# Mutating a minibinder against a GNAT acetyltransferase

An arginine projected from one of the target's strands, placing a positive charge beside a largely hydrophobic site. The target was a GNAT family acetyltransferase from Rhodobacterales, and its partner was an 89-residue minibinder. All structures and outcomes here were computed, and none was measured.

Target sequence: MNRVKFRQLQPNDPALAQAFDVMRAAFAGMEGRIDPPSSLESMTLESLQRTADDAEFWVAGDPVVGTVTLTPKEKVLYVGKLAVTDPRQGLGRALMELAEERAVVLGYDWLELQSRVELVEVHAVFKALGYREIARTTHDGFKRPTAILFRKKIS

Starting binder: MILKKKIVTFEEFEKILEKTVKEYEKKGPVQVPEIIIFEEDGTIIYVVVGPDSDSEDPDLPEFLYFRLTRKKGEKEWLLEESPVKLVID

Here is the predicted structure of the unmutated complex.
């Protein structure tokens, strides 16, 4: 049985650069679909390294083919920076399963994520994974909702 | 990342969708949510096909979407087919 291996990166791990490239490539494909652009456009490798200081930064594969970050908040484990090189390999679903496992280990009852309002097909997947819309948010300078806040009860 | 584009009638799309759903049904229950967006100059339909369970089967297919786009006044649809690219910013 072939399984993709997951590992958590340390802040100075050289694989962070590969992870950064995976994220940029995944969100470059969203160009023209989302507004405002992804925060990754202004992100540096240094700012990504600081994420590994304050959150769990997980990668899949060697070379890196997938990423996810898990940020402890007061009541939720926040899921971010989910990206994969090949959507046909089941890796995005596997990384979401990893997030659930980590929530259990860390003692969180809830996972939370945000998805841009334009990514309609992605919302369908999060709903199928058991997430529910709880709110809509708006980026500075916008007069309409720009993102949807989703939560899933883990217990 | 979009795997295929072609021009179809809606009836041709329905046959494609039916075939796809049958293939997915071999693995278990299937969900097929549909979202319709009306714009000033046309219509967009998303049809998503995927498993309707949280089964642990490692062979479960990824979610697939079809996007149908038609300008106002046209009879045929531009059909695009792609795996859902699961991303979080």
């Amino acid at each position: 049985m072939n399984r993709v291996k997951f590992r958590q990166l340390q802040p100075n791990d050289p694989a962070l650069a590969q992870a950064f490239d995976v994220m940029r490539a995944a969100f470059a494909g969203m160009e023209g679909r989302i507004d405002p652009p992804s925060s990754l456009e202004s992100m540096t490798l240094e700012s990504l390294q600081r994420t590994a200081d304050d959150a769990e930064f997980w990668v899949a594969g060697d070379p890196v083919v997938g990423t996810v970050t898990l940020t402890p908040k007061e009541k939720v484990l926040y899921v971010g920076k989910l990206a994969v090189t090949d959507p046909r390999q089941g890796l995005g679903r596997a990384l979401m399963e990893l997030a659930e496992e980590r929530a259990v280990v860390l003692g969180y009852d809830w996972l939370e994520l945000q998805s841009r309002v334009e990514l309609v097909e992605v919302h369908a997947v999060f709903k199928a994974l058991g997430y529910r819309e709880i709110a809509r948010t708006t980026h500075d300078g916008f007069k309409r909702p720009t993102a949807i806040l989703f939560r899933k009860k883990i217990s | 990342m979009i795997l295929k584009k072609k021009i179809v009638t809606f009836e041709e799309f329905e046959k494609i969708l039916e075939k796809t759903v049958k293939e997915y049904e071999k693995k278990g229950p299937v969900q097929v949510p549909e979202i319709i967006i009306f714009e000033e100059d046309g219509t967009i339909i998303y049809v998503v096909v995927g498993p309707d369970s949280d089964s642990e089967d490692p062979d479960l297919p990824e979610f697939l979407y079809f996007r149908l786009t038609r300008k106002k006044g046209e009879k045929e649809w531009l059909l695009e087919e792609s795996p859902v690219k699961l991303v979080i910013d």

That arginine, Arg116, formed a salt bridge with the binder's last residue, Asp89. In the same tail, binder Val84, Leu86 and Ile88 lay against a target surface that included Leu82, Val125 and Phe126, while the binder's sheet met the target helix spanning Val120 to Ala128. Each round mutated the incumbent, meaning the best binder so far.

## Round 1: Val84 to His, Asp89 to His

This pair ranked far worse than the start. Binder Val84 had touched target Glu121, Val122 and Val125, while Asp89 had hydrogen-bonded to target Ser38 and Ser39 alongside its salt bridge. The variant could not be placed reliably. Losing the negative charge and crowding the valine's position were both plausible causes.

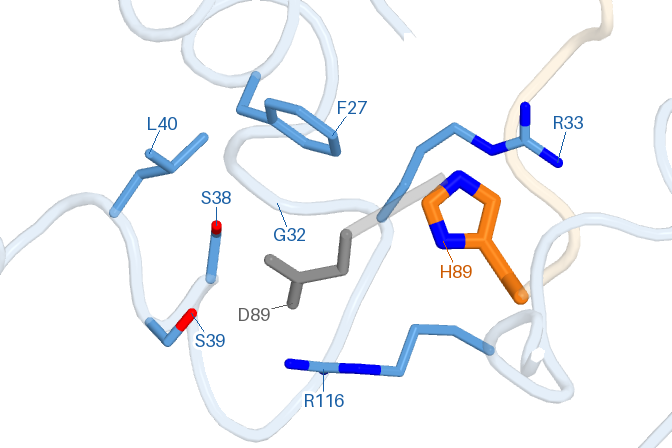
Asp89 to His, overlaid on the earlier pose near target Ser38, Ser39 and Arg116, with the old side chain gray, the new one orange and target residues blue. Dashes in these pictures mark polar contacts in a single prediction; the description keeps to bonds found in a majority of the models.

## Round 2: Phe63 to Gln, Arg67 to Thr

These fourth-strand mutations were predicted to impair binding severely, and no dependable pose emerged. Threonine removed a positive charge that had sat near target Arg33, which should ordinarily help. Suspicion therefore fell on losing the binder's Phe63 ring from target Val125 and Ala128, although neither mutation was tested alone.

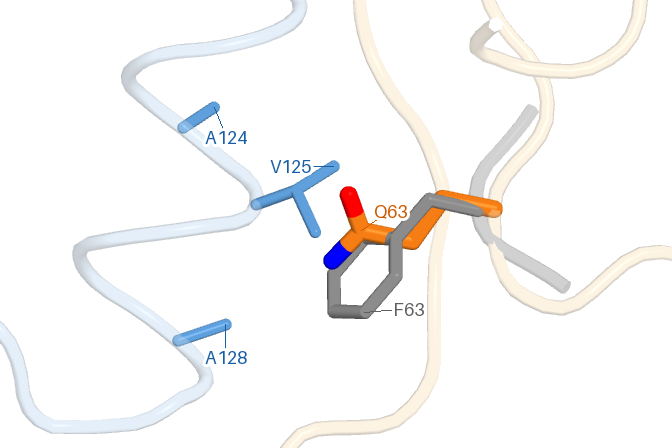
Phe63 to Gln beside target Ala124, Val125 and Ala128.

## Round 3: Leu86 to Met, Ile88 to Arg

The variant underperformed badly in silico, with its placement left uncertain. Binder Ile88 had nestled among target Val79, Leu82, Met96, Leu113 and Phe126, its backbone hydrogen-bonded to target Lys81 and Leu82. Burying arginine's charge there probably cost more than the conservative change at position 86.

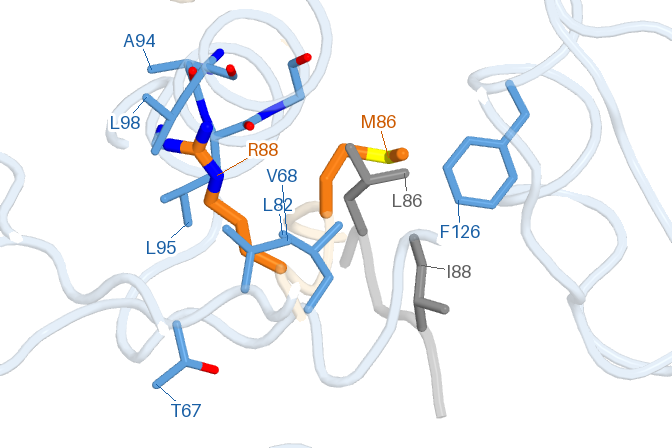
Ile88 to Arg and Leu86 to Met, overlaid on the earlier pose near target Leu82, Met96 and Phe126.

## Round 4: Leu60 to Tyr, Leu86 to Trp

This design ranked about level with the incumbent, which stayed. Binder loop position 60 only grazed target Arg93 with either side chain. Trp86 kept the leucine's contacts with target Leu82, Gly92 and Val125, and exchanged Phe126 for Arg93, Met96 and Leu129. Meanwhile, binder Lys85 lost its hydrogen bond to the backbone of target Ala26. A larger hydrophobe apparently fitted without net benefit.

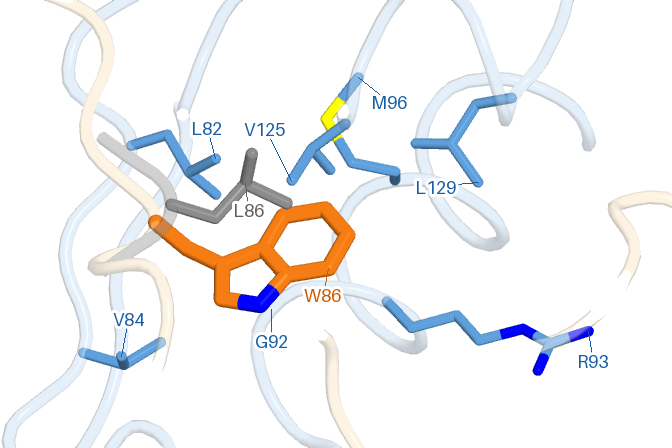
Leu86 to Trp among target Leu82, Arg93, Met96, Val125 and Leu129.

## Round 5: Phe63 to Lys, Leu86 to Asp

Together these were predicted to destabilize the complex greatly. Both original side chains had rested on target Val125, and the variant found no convincing arrangement. Charged groups are costly to strip of water, which probably made them poor covers for this nonpolar patch.

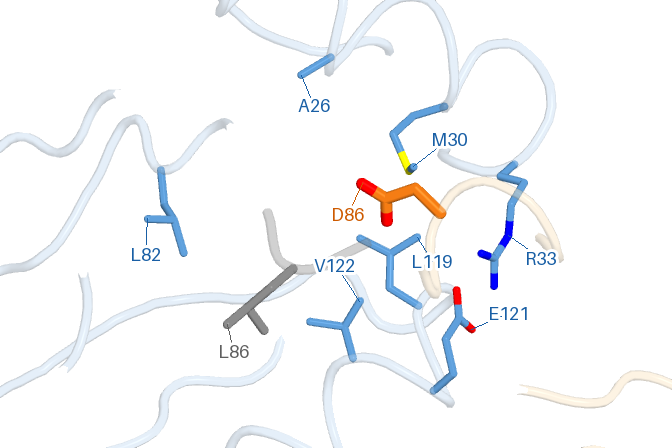
Leu86 to Asp, overlaid on the earlier pose with target Met30, Leu82, Leu119 and Val122.

## Round 6: Pro51 to Leu, Phe63 to Tyr

This pair ranked better and became the incumbent. Binder Pro51, on the third strand, had made no lasting contact, whereas Leu51 hydrogen-bonded through its backbone to target Arg93. Tyr63 kept target Val125 but left Ala128.

Elsewhere, binder Gln31, Pro33 and Val47 gained contacts with the target helix, while Tyr46, Val48 and Glu62 gave up some packing. Removing proline may have let the strand settle differently, but its share of the gain could not be separated from tyrosine's.

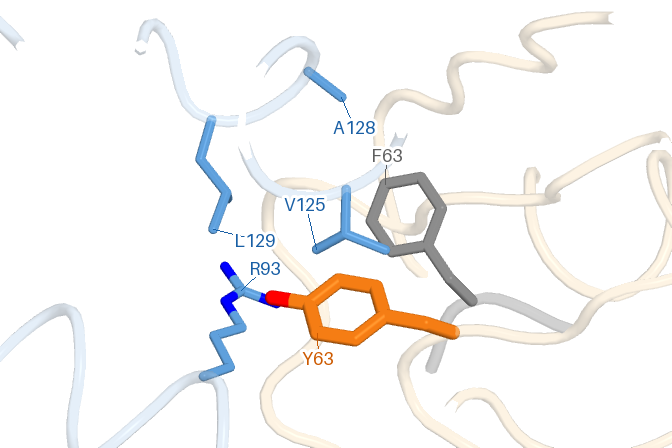
Phe63 to Tyr near target Arg93, Val125 and Ala128.

## Round 7: Leu86 to Glu, Ile88 to Val

The result ranked far below the new incumbent and had no trustworthy pose. Glutamate put a charge where binder Leu86 had met target Leu82, Val125 and Phe126. Valine shortened the side chain that had reached target Val79 and Leu113. Either could have loosened the tail's hydrophobic fit.

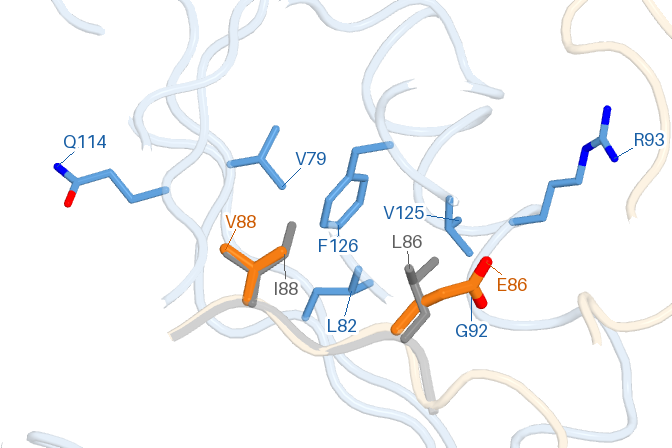
Ile88 to Val and Leu86 to Glu near target Val79, Leu82, Val125 and Phe126.

## Round 8: Ser53 to Asp, Glu62 to Trp

These loop mutations were predicted to impair binding sharply. Binder Ser53 had only brushed target Arg93, but Glu62 had lain against target Gly90 and Arg93 and hydrogen-bonded to the latter's backbone. Bulky tryptophan may have disrupted that fit, though the variant's position was too uncertain to tell.

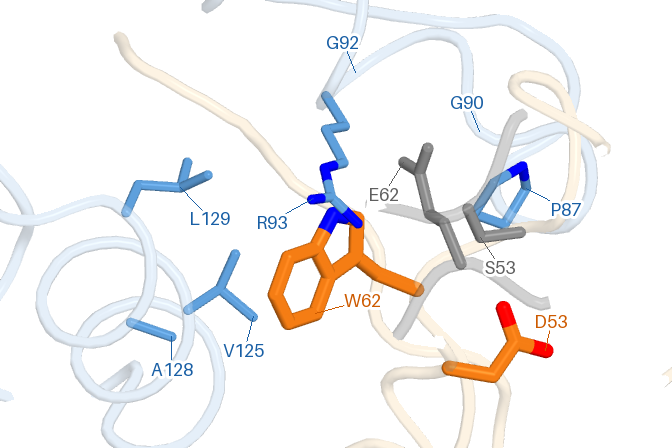
Glu62 to Trp and Ser53 to Asp near target Pro87, Gly90 and Arg93.

## Round 9: Asp57 to Phe, Val87 to Glu

This variant underperformed in silico. Binder Asp57 had hardly reached target Arg88, and Phe57 now contacted target Gly90. In the tail, Glu87 touched target Ala26 instead of Phe27 and Met30, which valine had covered. The helix contacts gained in round 6 also vanished, and binder Asp54 approached the similarly charged target Glu97. These costs may have outweighed the new packing.

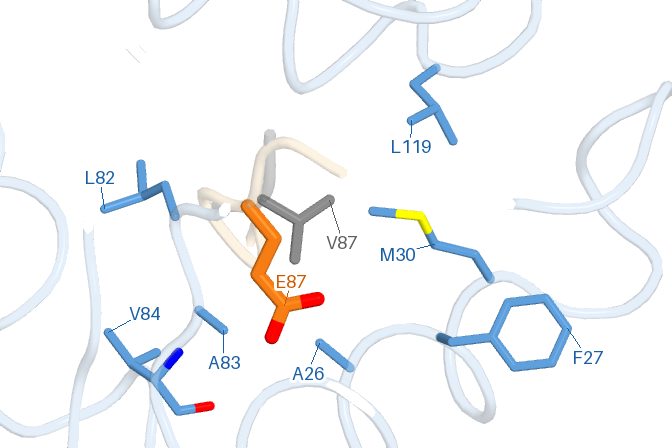
Val87 to Glu beside target Ala26, Phe27 and Met30.

## Round 10: Lys85 to Ile, Asp89 to Leu

A large destabilization of the complex was predicted, with no reliable binding mode. Binder Lys85 had touched target Ala26, and Asp89 had engaged target Ser38 and Arg116. Leucine's side chain could supply neither a hydrogen bond nor a salt bridge, suggesting that this corner needed a polar partner.

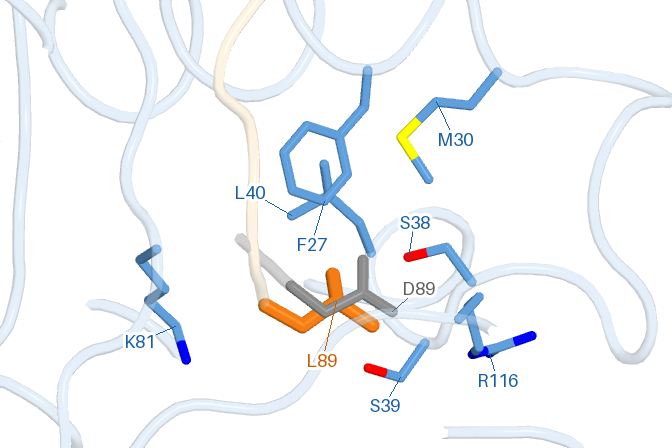
Asp89 to Leu near target Ser38, Lys81 and Arg116.

## Round 11: Val49 to Ile, Leu51 to Gln

The ranking was essentially unchanged, so neither mutation was kept. Binder position 49 lost its packing against target Val125 and Ala128, and position 51 lost its backbone bond to target Arg93. New contacts, including binder Tyr46 with target Val120 and binder Val48 with target Glu121, may have compensated. The sheet seemed able to sit in several comparable ways.

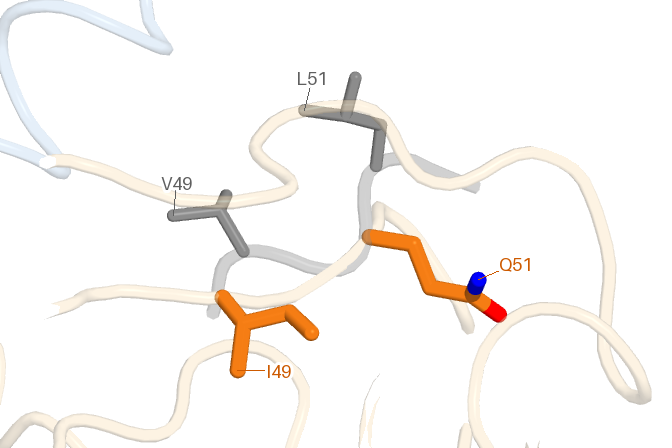
Val49 to Ile and Leu51 to Gln, with the old binder overlaid on the new pose and no target residue close enough to draw.

## Round 12: Gly50 to Ile, Tyr65 to Asn

This design outperformed the incumbent in silico, and both mutations were carried forward. Binder Gly50 had skimmed target Arg93, Ile50 made no persistent contact, and Asn65 touched target Glu121 as tyrosine had. Those local contacts did not explain the gain.

Isoleucine generally suits a strand better than glycine, so the effect may have been indirect. Binder Ile36 and Val47 replaced Ile35 against target Val120, and binder Met1 reached target Arg88.

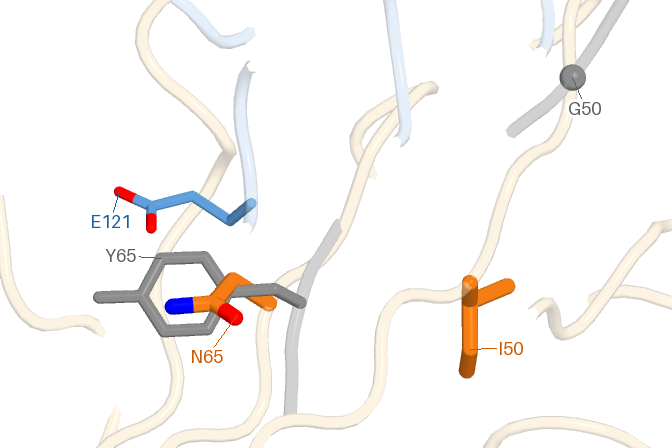
Tyr65 to Asn and Gly50 to Ile, with target Glu121.

## Round 13: Asp57 to Ala, Val87 to Lys

The pair ranked worse. Binder position 57 lost its faint contact with target Arg88. Lys87 retained valine's contact with target Phe27 and added a hydrogen bond to the backbone of target Ala26, but binder Met1, Pro83 and Lys85 lost packing. Both charges had now fared poorly at position 87, although each came with the loss of Asp57.

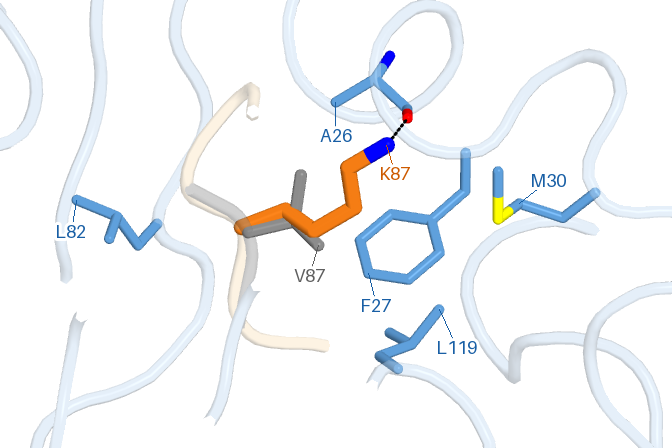
Val87 to Lys beside target Ala26, Phe27 and Met30.

## Round 14: Val84 to Phe, Ile88 to Met

These mutations were predicted to impair binding greatly. Binder Phe84 still met target Glu121 and Val125 but lost Val122. Met88 preserved the backbone pairing and most of the packing, losing target Gly80. Such modest changes did not fully explain the drop, though the shape of the original beta-branched side chains may have mattered.

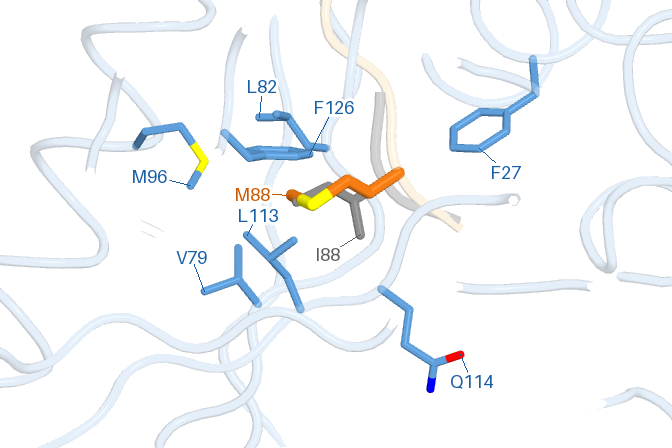
Ile88 to Met among target Val79, Leu82, Leu113 and Phe126.

## Round 15: Tyr63 to Arg, Val84 to Ala

The variant ranked far worse and lacked a credible pose. Binder Tyr63 had leaned on target Arg93 and Val125, where arginine risked charge repulsion. Alanine, in turn, probably underfilled the space that binder Val84 had occupied against target Val122 and Val125.

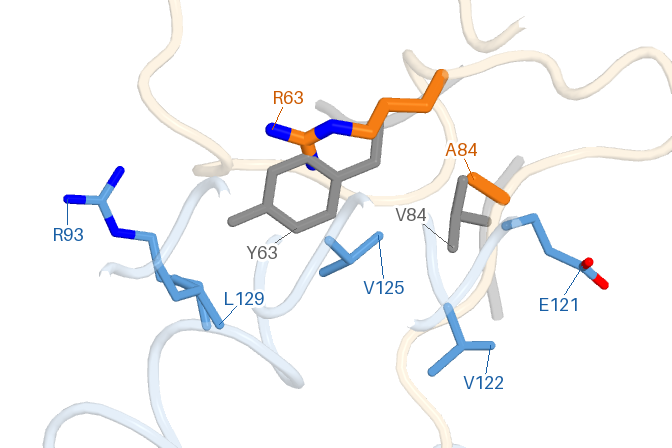
Tyr63 to Arg and Val84 to Ala near target Arg93, Val122 and Val125.

## Round 16: Pro83 to Thr, Asp89 to Asn

This combination was predicted to destabilize the complex. Binder Asn89 still hydrogen-bonded to target Ser38 and gained backbone pairing with target Lys81, but lost the Arg116 salt bridge and the Ser39 bond. Since asparagine resembles aspartate in shape, charge probably mattered. However, binder Thr83 also surrendered most of proline's packing against target Pro87 and Arg88.

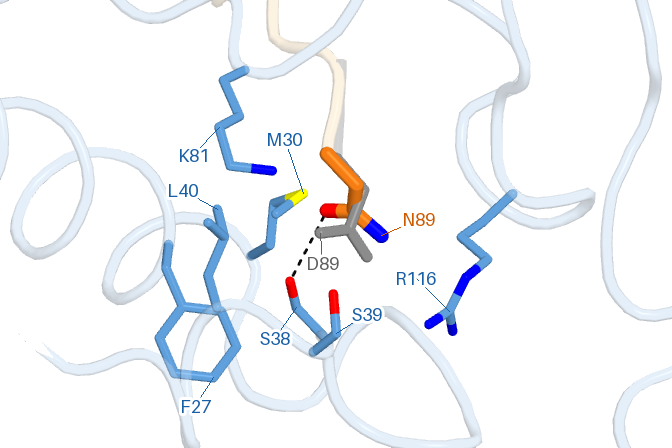
Asp89 to Asn near target Ser38, Ser39, Lys81 and Arg116.

## Round 17: Pro83 to Leu, Val84 to Tyr

The design underperformed heavily in silico, with no well-defined placement. Binder Pro83 had rested on target Pro87 and Arg88, just before Val84 met the target helix. Replacing a rigid residue while enlarging its neighbor may have unseated the start of the tail.

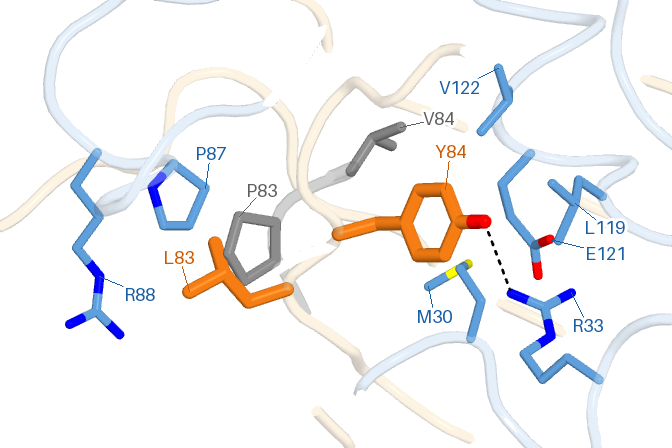
Val84 to Tyr and Pro83 to Leu near target Pro87, Arg88, Glu121 and Val122.

## Round 18: Asp52 to Ser, Tyr63 to Phe

This pair was predicted to improve binding and was kept. Binder Asp52 had made no consistent contact, whereas Ser52 formed a backbone hydrogen bond to target Arg93 as binder Ser53 lost its own. Phe63 touched target Arg93 and Val125 just as tyrosine had. Binder Ile37 also reached target Val120, and binder Val87 regained target Met30. A repositioned loop was a plausible explanation, but neither mutation was isolated.

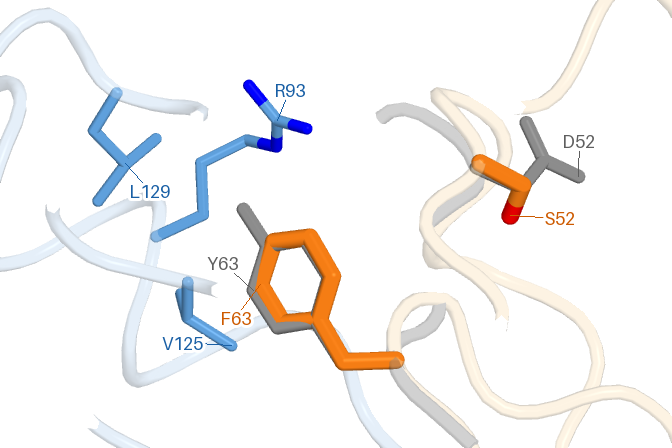
Tyr63 to Phe and Asp52 to Ser near target Arg93, Val125 and Leu129.

## The final design and what the target wanted

The round 18 design was the best overall and ranked far better than the start, with a confidently predicted interface. It carried Gly50 to Ile, Pro51 to Leu, Asp52 to Ser and Tyr65 to Asn, while position 63 had returned to phenylalanine.

Final binder: MILKKKIVTFEEFEKILEKTVKEYEKKGPVQVPEIIIFEEDGTIIYVVVILSSDSEDPDLPEFLNFRLTRKKGEKEWLLEESPVKLVID

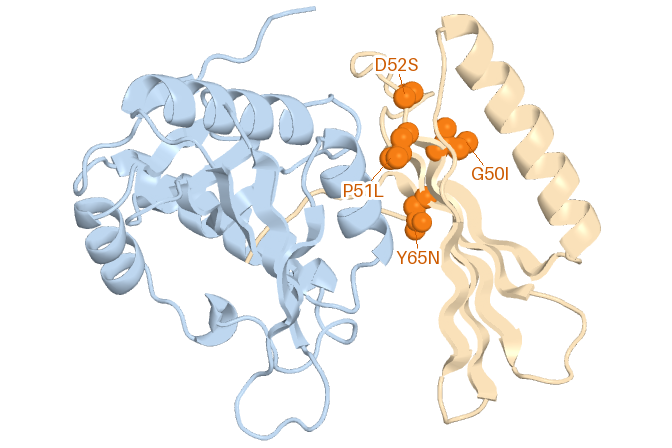
The final complex, with the target pale blue, the binder pale orange and side chains that differ from the start as orange spheres.

Because mutations came in pairs, the preferences at single positions remained inferences. The predictions favored keeping the binder's tail intact, with Pro83 leading into a compact Val84 against the target helix. They favored a hydrophobe at binder position 86, where tryptophan was tolerated, and Val87 against target Phe27 and Met30. Binder Ile88 suited the pocket around target Leu82 and Phe126 while pairing through its backbone, and Asp89 supplied the acid for target Ser38 and Arg116.

Outside the tail, the predictions favored an aromatic ring at binder position 63 over target Val125, and backbone hydrogen bonding to target Arg93, with binder Glu62 alongside. The gains came from the sheet and its adjoining loop. The changes to avoid were charges at binder positions 63, 86, 87 and 88, reshaping Val84 or Ile88, and removing the negative side chain at position 89.